# Redesigning a minibinder for a Pediococcus acetyltransferase

The target is a GNAT family N-acetyltransferase from Pediococcus.

Target sequence: MEAKMVRGATGPVYMDALEIRKKVFIEEQGIDPALEFDENEDFFTYFVGYDEAKPIVTARARRVDDDTWVVQRVATKTGYRRHGLARDLFEFIEAQAVKMNIKKIKLHAQESAEPFYFAMNYERVSGPEMEAGIVHYWMEKAI

Starting binder: NLPYFDDSMSEEEREELARQYAEEIPQLLEEYEKRAPTDPEAARLYELFKRQRRKAGNSVMKLERVYRLSLMFLPPQ

Nothing here is measured in a lab; the structures and all effects on binding are computed predictions.

Round 1. Lys62Asn/Glu64His changes the binder's third helix, where Lys62 grazes target Asp42 and Glu64 hydrogen-bonds to target Thr10 and the backbone of Gly11. If these mutations are introduced, binding is predicted to weaken sharply. Histidine probably cannot reproduce glutamate's hydrogen bonds, and asparagine gives up a positive charge beside an acid. The starting design remains the running best.

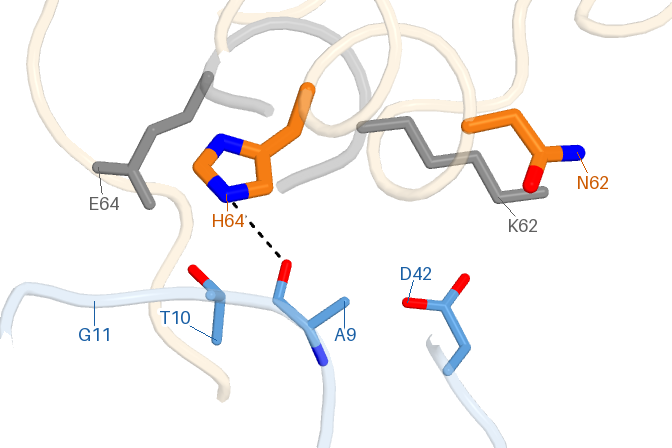
Lys62Asn/Glu64His beside target Ala9, Thr10, Gly11 and Asp42, with old side chains gray, new ones orange and target residues blue. Here and below, any dashes link polar atoms that lie close in one sampled model; the text goes by what most predictions agree on, which may be fewer bonds.

Round 2. Arg65Phe/Met72Val alters the same helix. Arg65 rests against target Ala9 and Tyr14 and forms a salt bridge with Asp42, while Met72 touches target Leu18 and Lys22, hydrogen-bonding to the latter through its own backbone. In this variant, predicted binding is far weaker than in the running best. Phenylalanine cannot form a salt bridge, and valine may be too short to replace methionine.

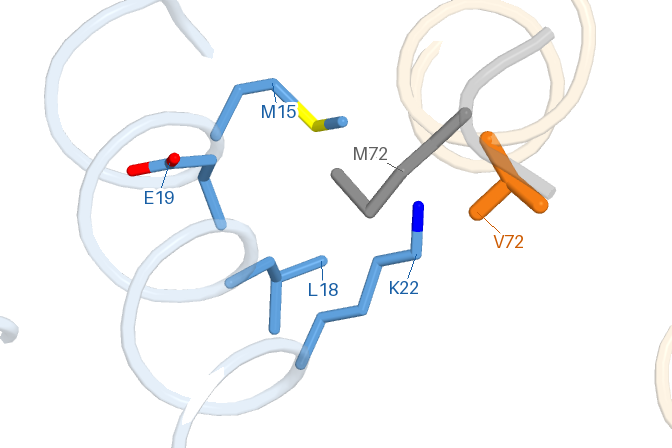
Met72Val, overlaid on the earlier design's pose, with target Met15, Leu18, Glu19 and Lys22.

Round 3. Phe5Gln/Phe73Asp replaces a loop residue that brushes target Thr10 and a third-helix ring nestled against target Lys22, Ile26, Pro33 and Phe37. The computed effect on binding is strongly unfavorable. Asp73 is the likelier culprit, since burying a charge against a mostly nonpolar patch is costly, though neither mutation is tested alone.

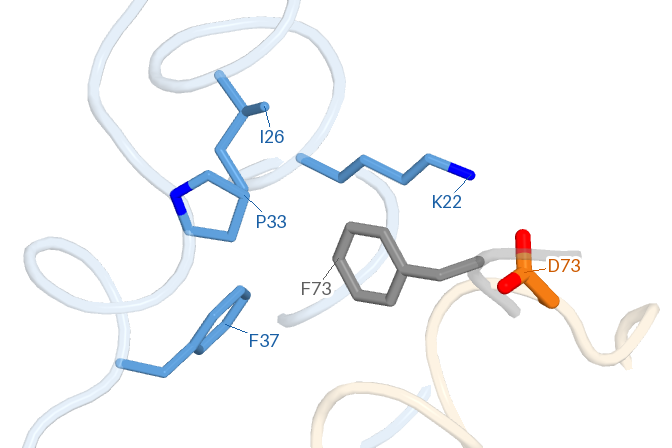
Phe73Asp with target Lys22, Ile26, Pro33 and Phe37.

Round 4. Arg44Asn/Arg68Phe swaps out a second-helix arginine that lies against target Asp32 in a salt bridge, and a third-helix arginine that leans on target Met15. Following these mutations, the complex is predicted to be more stable, and the variant becomes the running best. Asn44 hydrogen-bonds to target Asp32, and Phe68 sits on target Met15, whose greasy side chain plausibly prefers a ring to a charge. Elsewhere, target Pro33 gains contact with binder Leu48 and loses binder Glu41 and Phe73, while binder Arg65 leaves target Ala9. Either mutation could account for the gain.

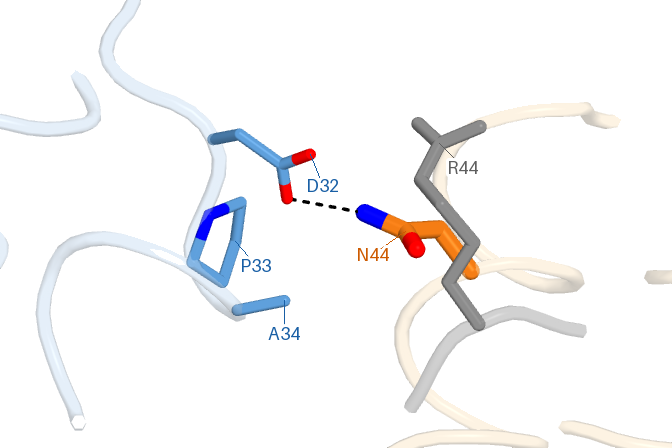
Arg44Asn with target Asp32, Pro33 and Ala34.

Round 5. Phe68Val/Met72Gly shrinks the new ring on target Met15 and the methionine that now spans target Leu18, Glu19 and Lys22. For this variant, binding is expected to deteriorate severely. Both mutations remove nonpolar surface that probably holds the third helix against the target, and glycine may also loosen the helix itself.

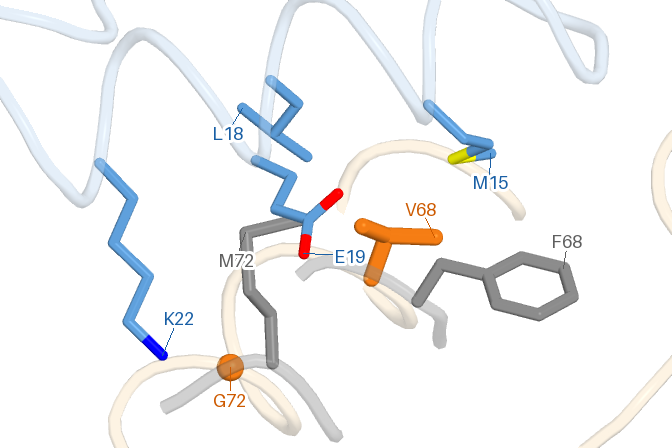
Phe68Val/Met72Gly with target Met15, Leu18, Glu19 and Lys22.

Round 6. Tyr4His/Phe73Tyr exchanges rings for other rings. The binder's loop residue Tyr4 covers target Gly11, Pro12 and Met15, and Phe73 meets target Lys22, Ile26 and Phe37. The prediction for this pair: highly unfavorable for binding. Histidine offers a smaller, more polar face, and the hydroxyl added at position 73 may lack room or a hydrogen-bond partner.

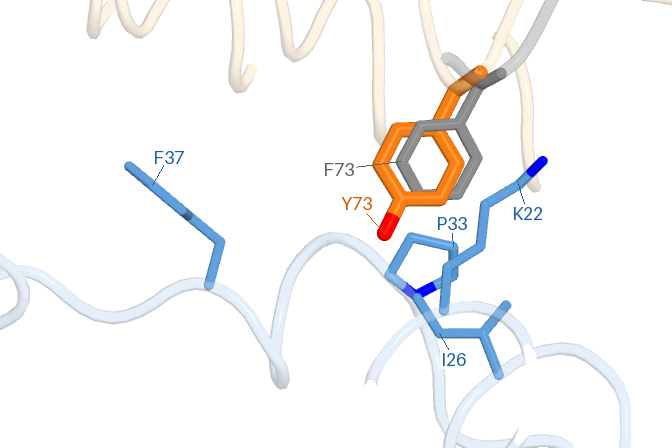
Phe73Tyr with target Lys22, Ile26, Pro33 and Phe37.

Round 7. Met72Trp/Phe73Tyr enlarges neighboring binder residues that together contact target Leu18, Glu19, Lys22, Ile26 and Phe37. If the binder takes on both mutations, its predicted affinity falls steeply. This end of the helix may fit too closely to accept extra bulk, although Tyr73, shared with round 6, could be responsible by itself.

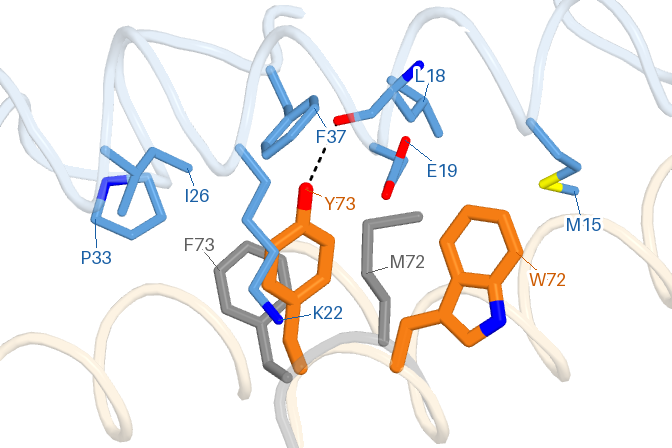
Met72Trp/Phe73Tyr with target Met15, Leu18, Glu19, Lys22, Ile26, Pro33 and Phe37.

Round 8. Asn44Tyr/Phe68Leu revisits the asparagine that hydrogen-bonds to target Asp32 and the ring lying on target Met15. In this variant, the modelled association is much weaker than in the running best. Tyrosine's rigid ring probably puts its hydroxyl out of position for the same hydrogen bond, and leucine, though nonpolar, presents a different shape to the methionine.

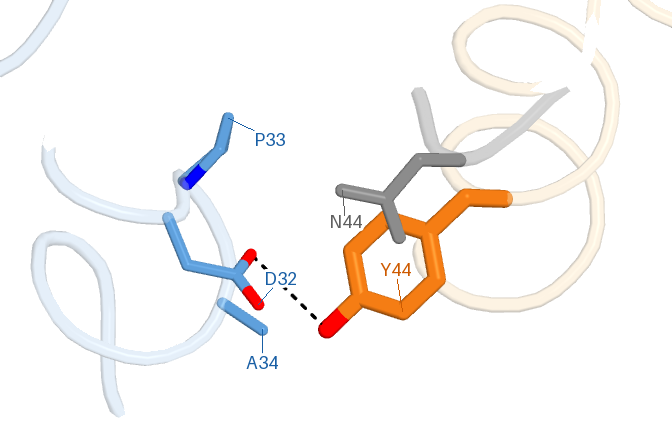
Asn44Tyr with target Asp32, Pro33 and Ala34.

Round 9. Glu64Leu/Phe73Leu puts leucine in place of the glutamate hydrogen-bonded to target Thr10 and Gly11, and of the ring against target Lys22, Ile26 and Phe37. The expected effect on binding is very unfavorable. Leucine's side chain cannot accept hydrogen bonds at position 64, and it may cover the target less fully than phenylalanine at position 73.

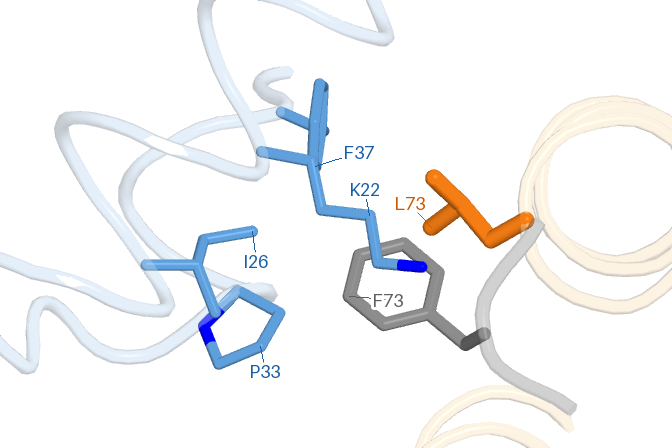
Phe73Leu with target Lys22, Ile26, Pro33 and Phe37.

Round 10. Asn44Ile/Met72Asp makes the binder's hydrogen-bond partner for target Asp32 nonpolar, and puts an acid where methionine lies along target Leu18, Glu19 and Lys22. Following this exchange, the computed complex is far less stable. Isoleucine has no polar group to offer, and Asp72 would probably sit poorly beside the target's oily Leu18 and negative Glu19.

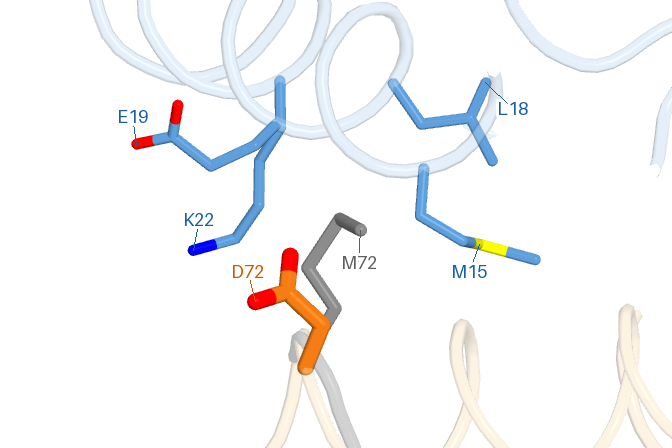
Met72Asp, overlaid on the earlier design's pose, with target Met15, Leu18, Glu19 and Lys22.

Round 11. Arg65Glu/Phe68Tyr reverses the charge of the residue that touches target Tyr14 and pairs with Asp42, and adds a hydroxyl to the ring on target Met15. For this variant, binding is predicted to worsen greatly. The simplest reading is that attraction to target Asp42 turns into repulsion, though the tyrosine's share cannot be separated out.

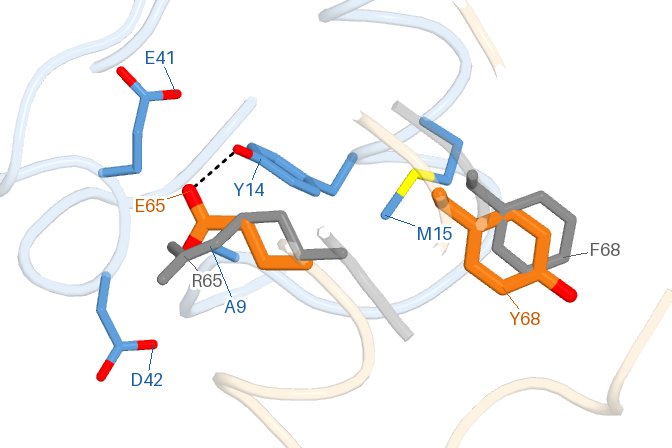
Arg65Glu/Phe68Tyr with target Ala9, Tyr14, Met15, Glu41 and Asp42.

Round 12. Arg65Trp/Phe73Ile again replaces the arginine at target Tyr14 and Asp42, along with the ring at target Lys22, Ile26 and Phe37. The modelled effect: a large loss of binding. Tryptophan, like phenylalanine and glutamate before it, lacks the positive charge that position 65 seems to need. Branched isoleucine may also be a poor substitute for a flat ring.

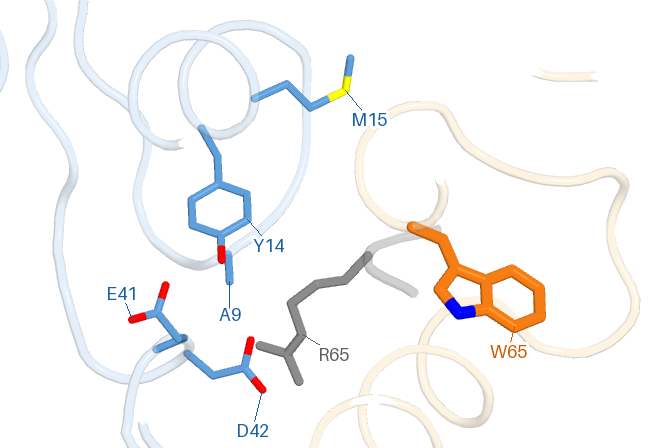
Arg65Trp with target Ala9, Tyr14, Met15, Glu41 and Asp42.

Round 13. Lys55Ile/Lys62Arg changes two binder lysines. Lys55, in the second helix, pairs with target Glu39 in the starting design but has no lasting contact in the running best, and Lys62 only skims target Asp42. If both mutations are made, binding is predicted to improve, so they are carried forward. Arg62 now forms a salt bridge with target Asp42, while Ile55 finds no steady partner. Arginine's longer reach and broad charged tip are the likely explanation, but an indirect contribution from Ile55 remains possible.

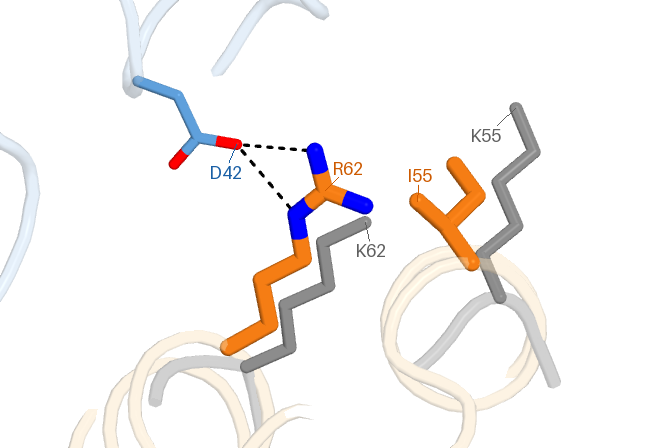
Lys55Ile/Lys62Arg with target Asp42.

Round 14. Phe68Tyr/Phe73Gly adds a hydroxyl to the ring on target Met15 and removes the side chain facing target Lys22, Ile26 and Phe37. In this variant, the computed hold on the target is far weaker than in the running best. Glycine presumably leaves that patch uncovered. As in round 11, Tyr68 comes with a drastic companion, so its own effect is unknown.

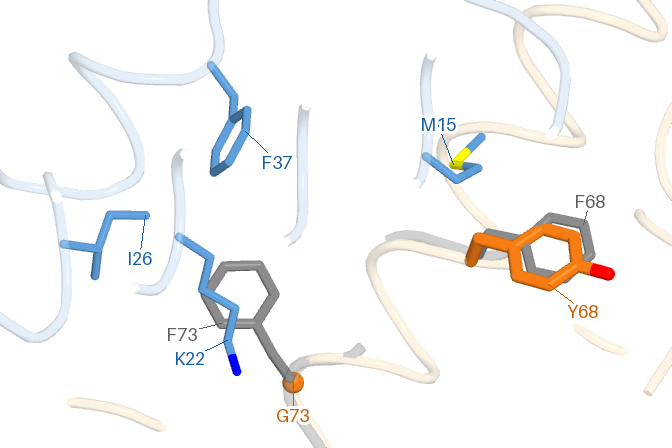
Phe68Tyr/Phe73Gly with target Met15, Lys22, Ile26 and Phe37.

Round 15. Gln27Lys/Gln52Leu changes a first-helix glutamine with no consistent target contact and a second-helix glutamine that just reaches target Phe37. The predicted effect on binding is favorable, and the variant becomes the running best. Neither new side chain keeps hold of the target, although binder Glu64 now also rests against target Met15. The contacts do not clearly explain the gain; a subtle change in how the binder's helices settle is one possibility.

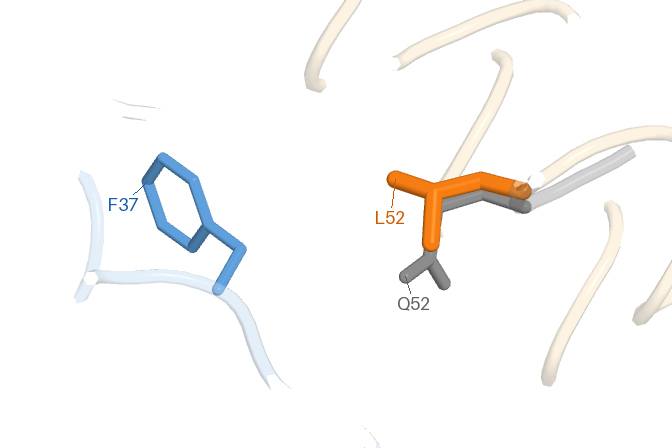
Gln52Leu with target Phe37.

Round 16. Tyr4Asn/Leu45Ser puts small polar residues in place of the loop tyrosine over target Gly11, Pro12 and Met15 and the second-helix leucine on target Pro33. Following these mutations, the complex is expected to be much less stable, and the running best is kept. Both replacements probably offer too little nonpolar surface to cover the target's prolines.

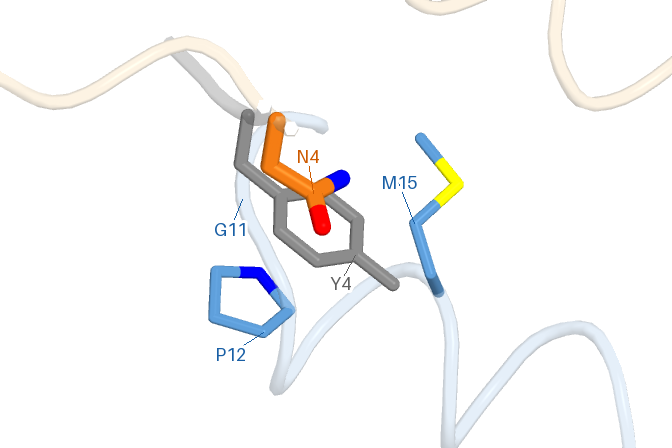
Tyr4Asn with target Gly11, Pro12 and Met15.

The best design overall comes from round 15. It carries Gln27Lys/Arg44Asn/Gln52Leu/Lys55Ile/Lys62Arg/Arg68Phe, has a confidently modelled interface, and is predicted to bind far better than the start.

Final binder: NLPYFDDSMSEEEREELARQYAEEIPKLLEEYEKRAPTDPEAANLYELFKRLRRIAGNSVMRLERVYFLSLMFLPPQ

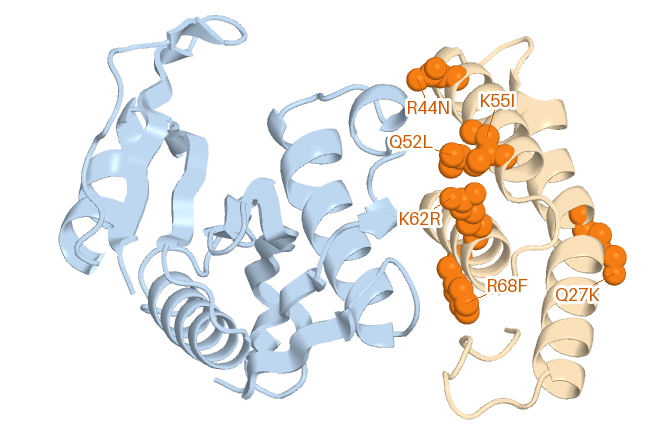
The final complex, with the target pale blue, the binder pale orange and side chains that differ from the start as orange spheres.

The predictions favor a binder whose third helix carries most of the interface. Its nonpolar stretch places Phe68 on target Met15, Leu69 on target Leu18 and Phe37, flexible Met72 along target Leu18, Glu19 and Lys22, and the plain ring of Phe73 against target Lys22, Ile26 and Phe37. Earlier in that helix, they favor arginines at 62 and 65 for target Asp42, a hydrogen-bonding glutamate at 64 for target Thr10 and Gly11, and Met61 resting on target Thr10.

Around that helix, the favored binder keeps aromatic Tyr4 over target Pro12, nonpolar Leu45 and Leu48 at target Pro33, and a compact hydrogen-bond donor, Asn44, at target Asp32. Because the mutations come in pairs, these preferences for single positions are inferences. On that evidence, the predictions argue against removing positive charge near target Asp42, giving up the hydrogen bonds at binder positions 44 and 64, trimming binder Tyr4 or Leu45, and shrinking, enlarging or adding negative charge to binder Met72 and Phe73.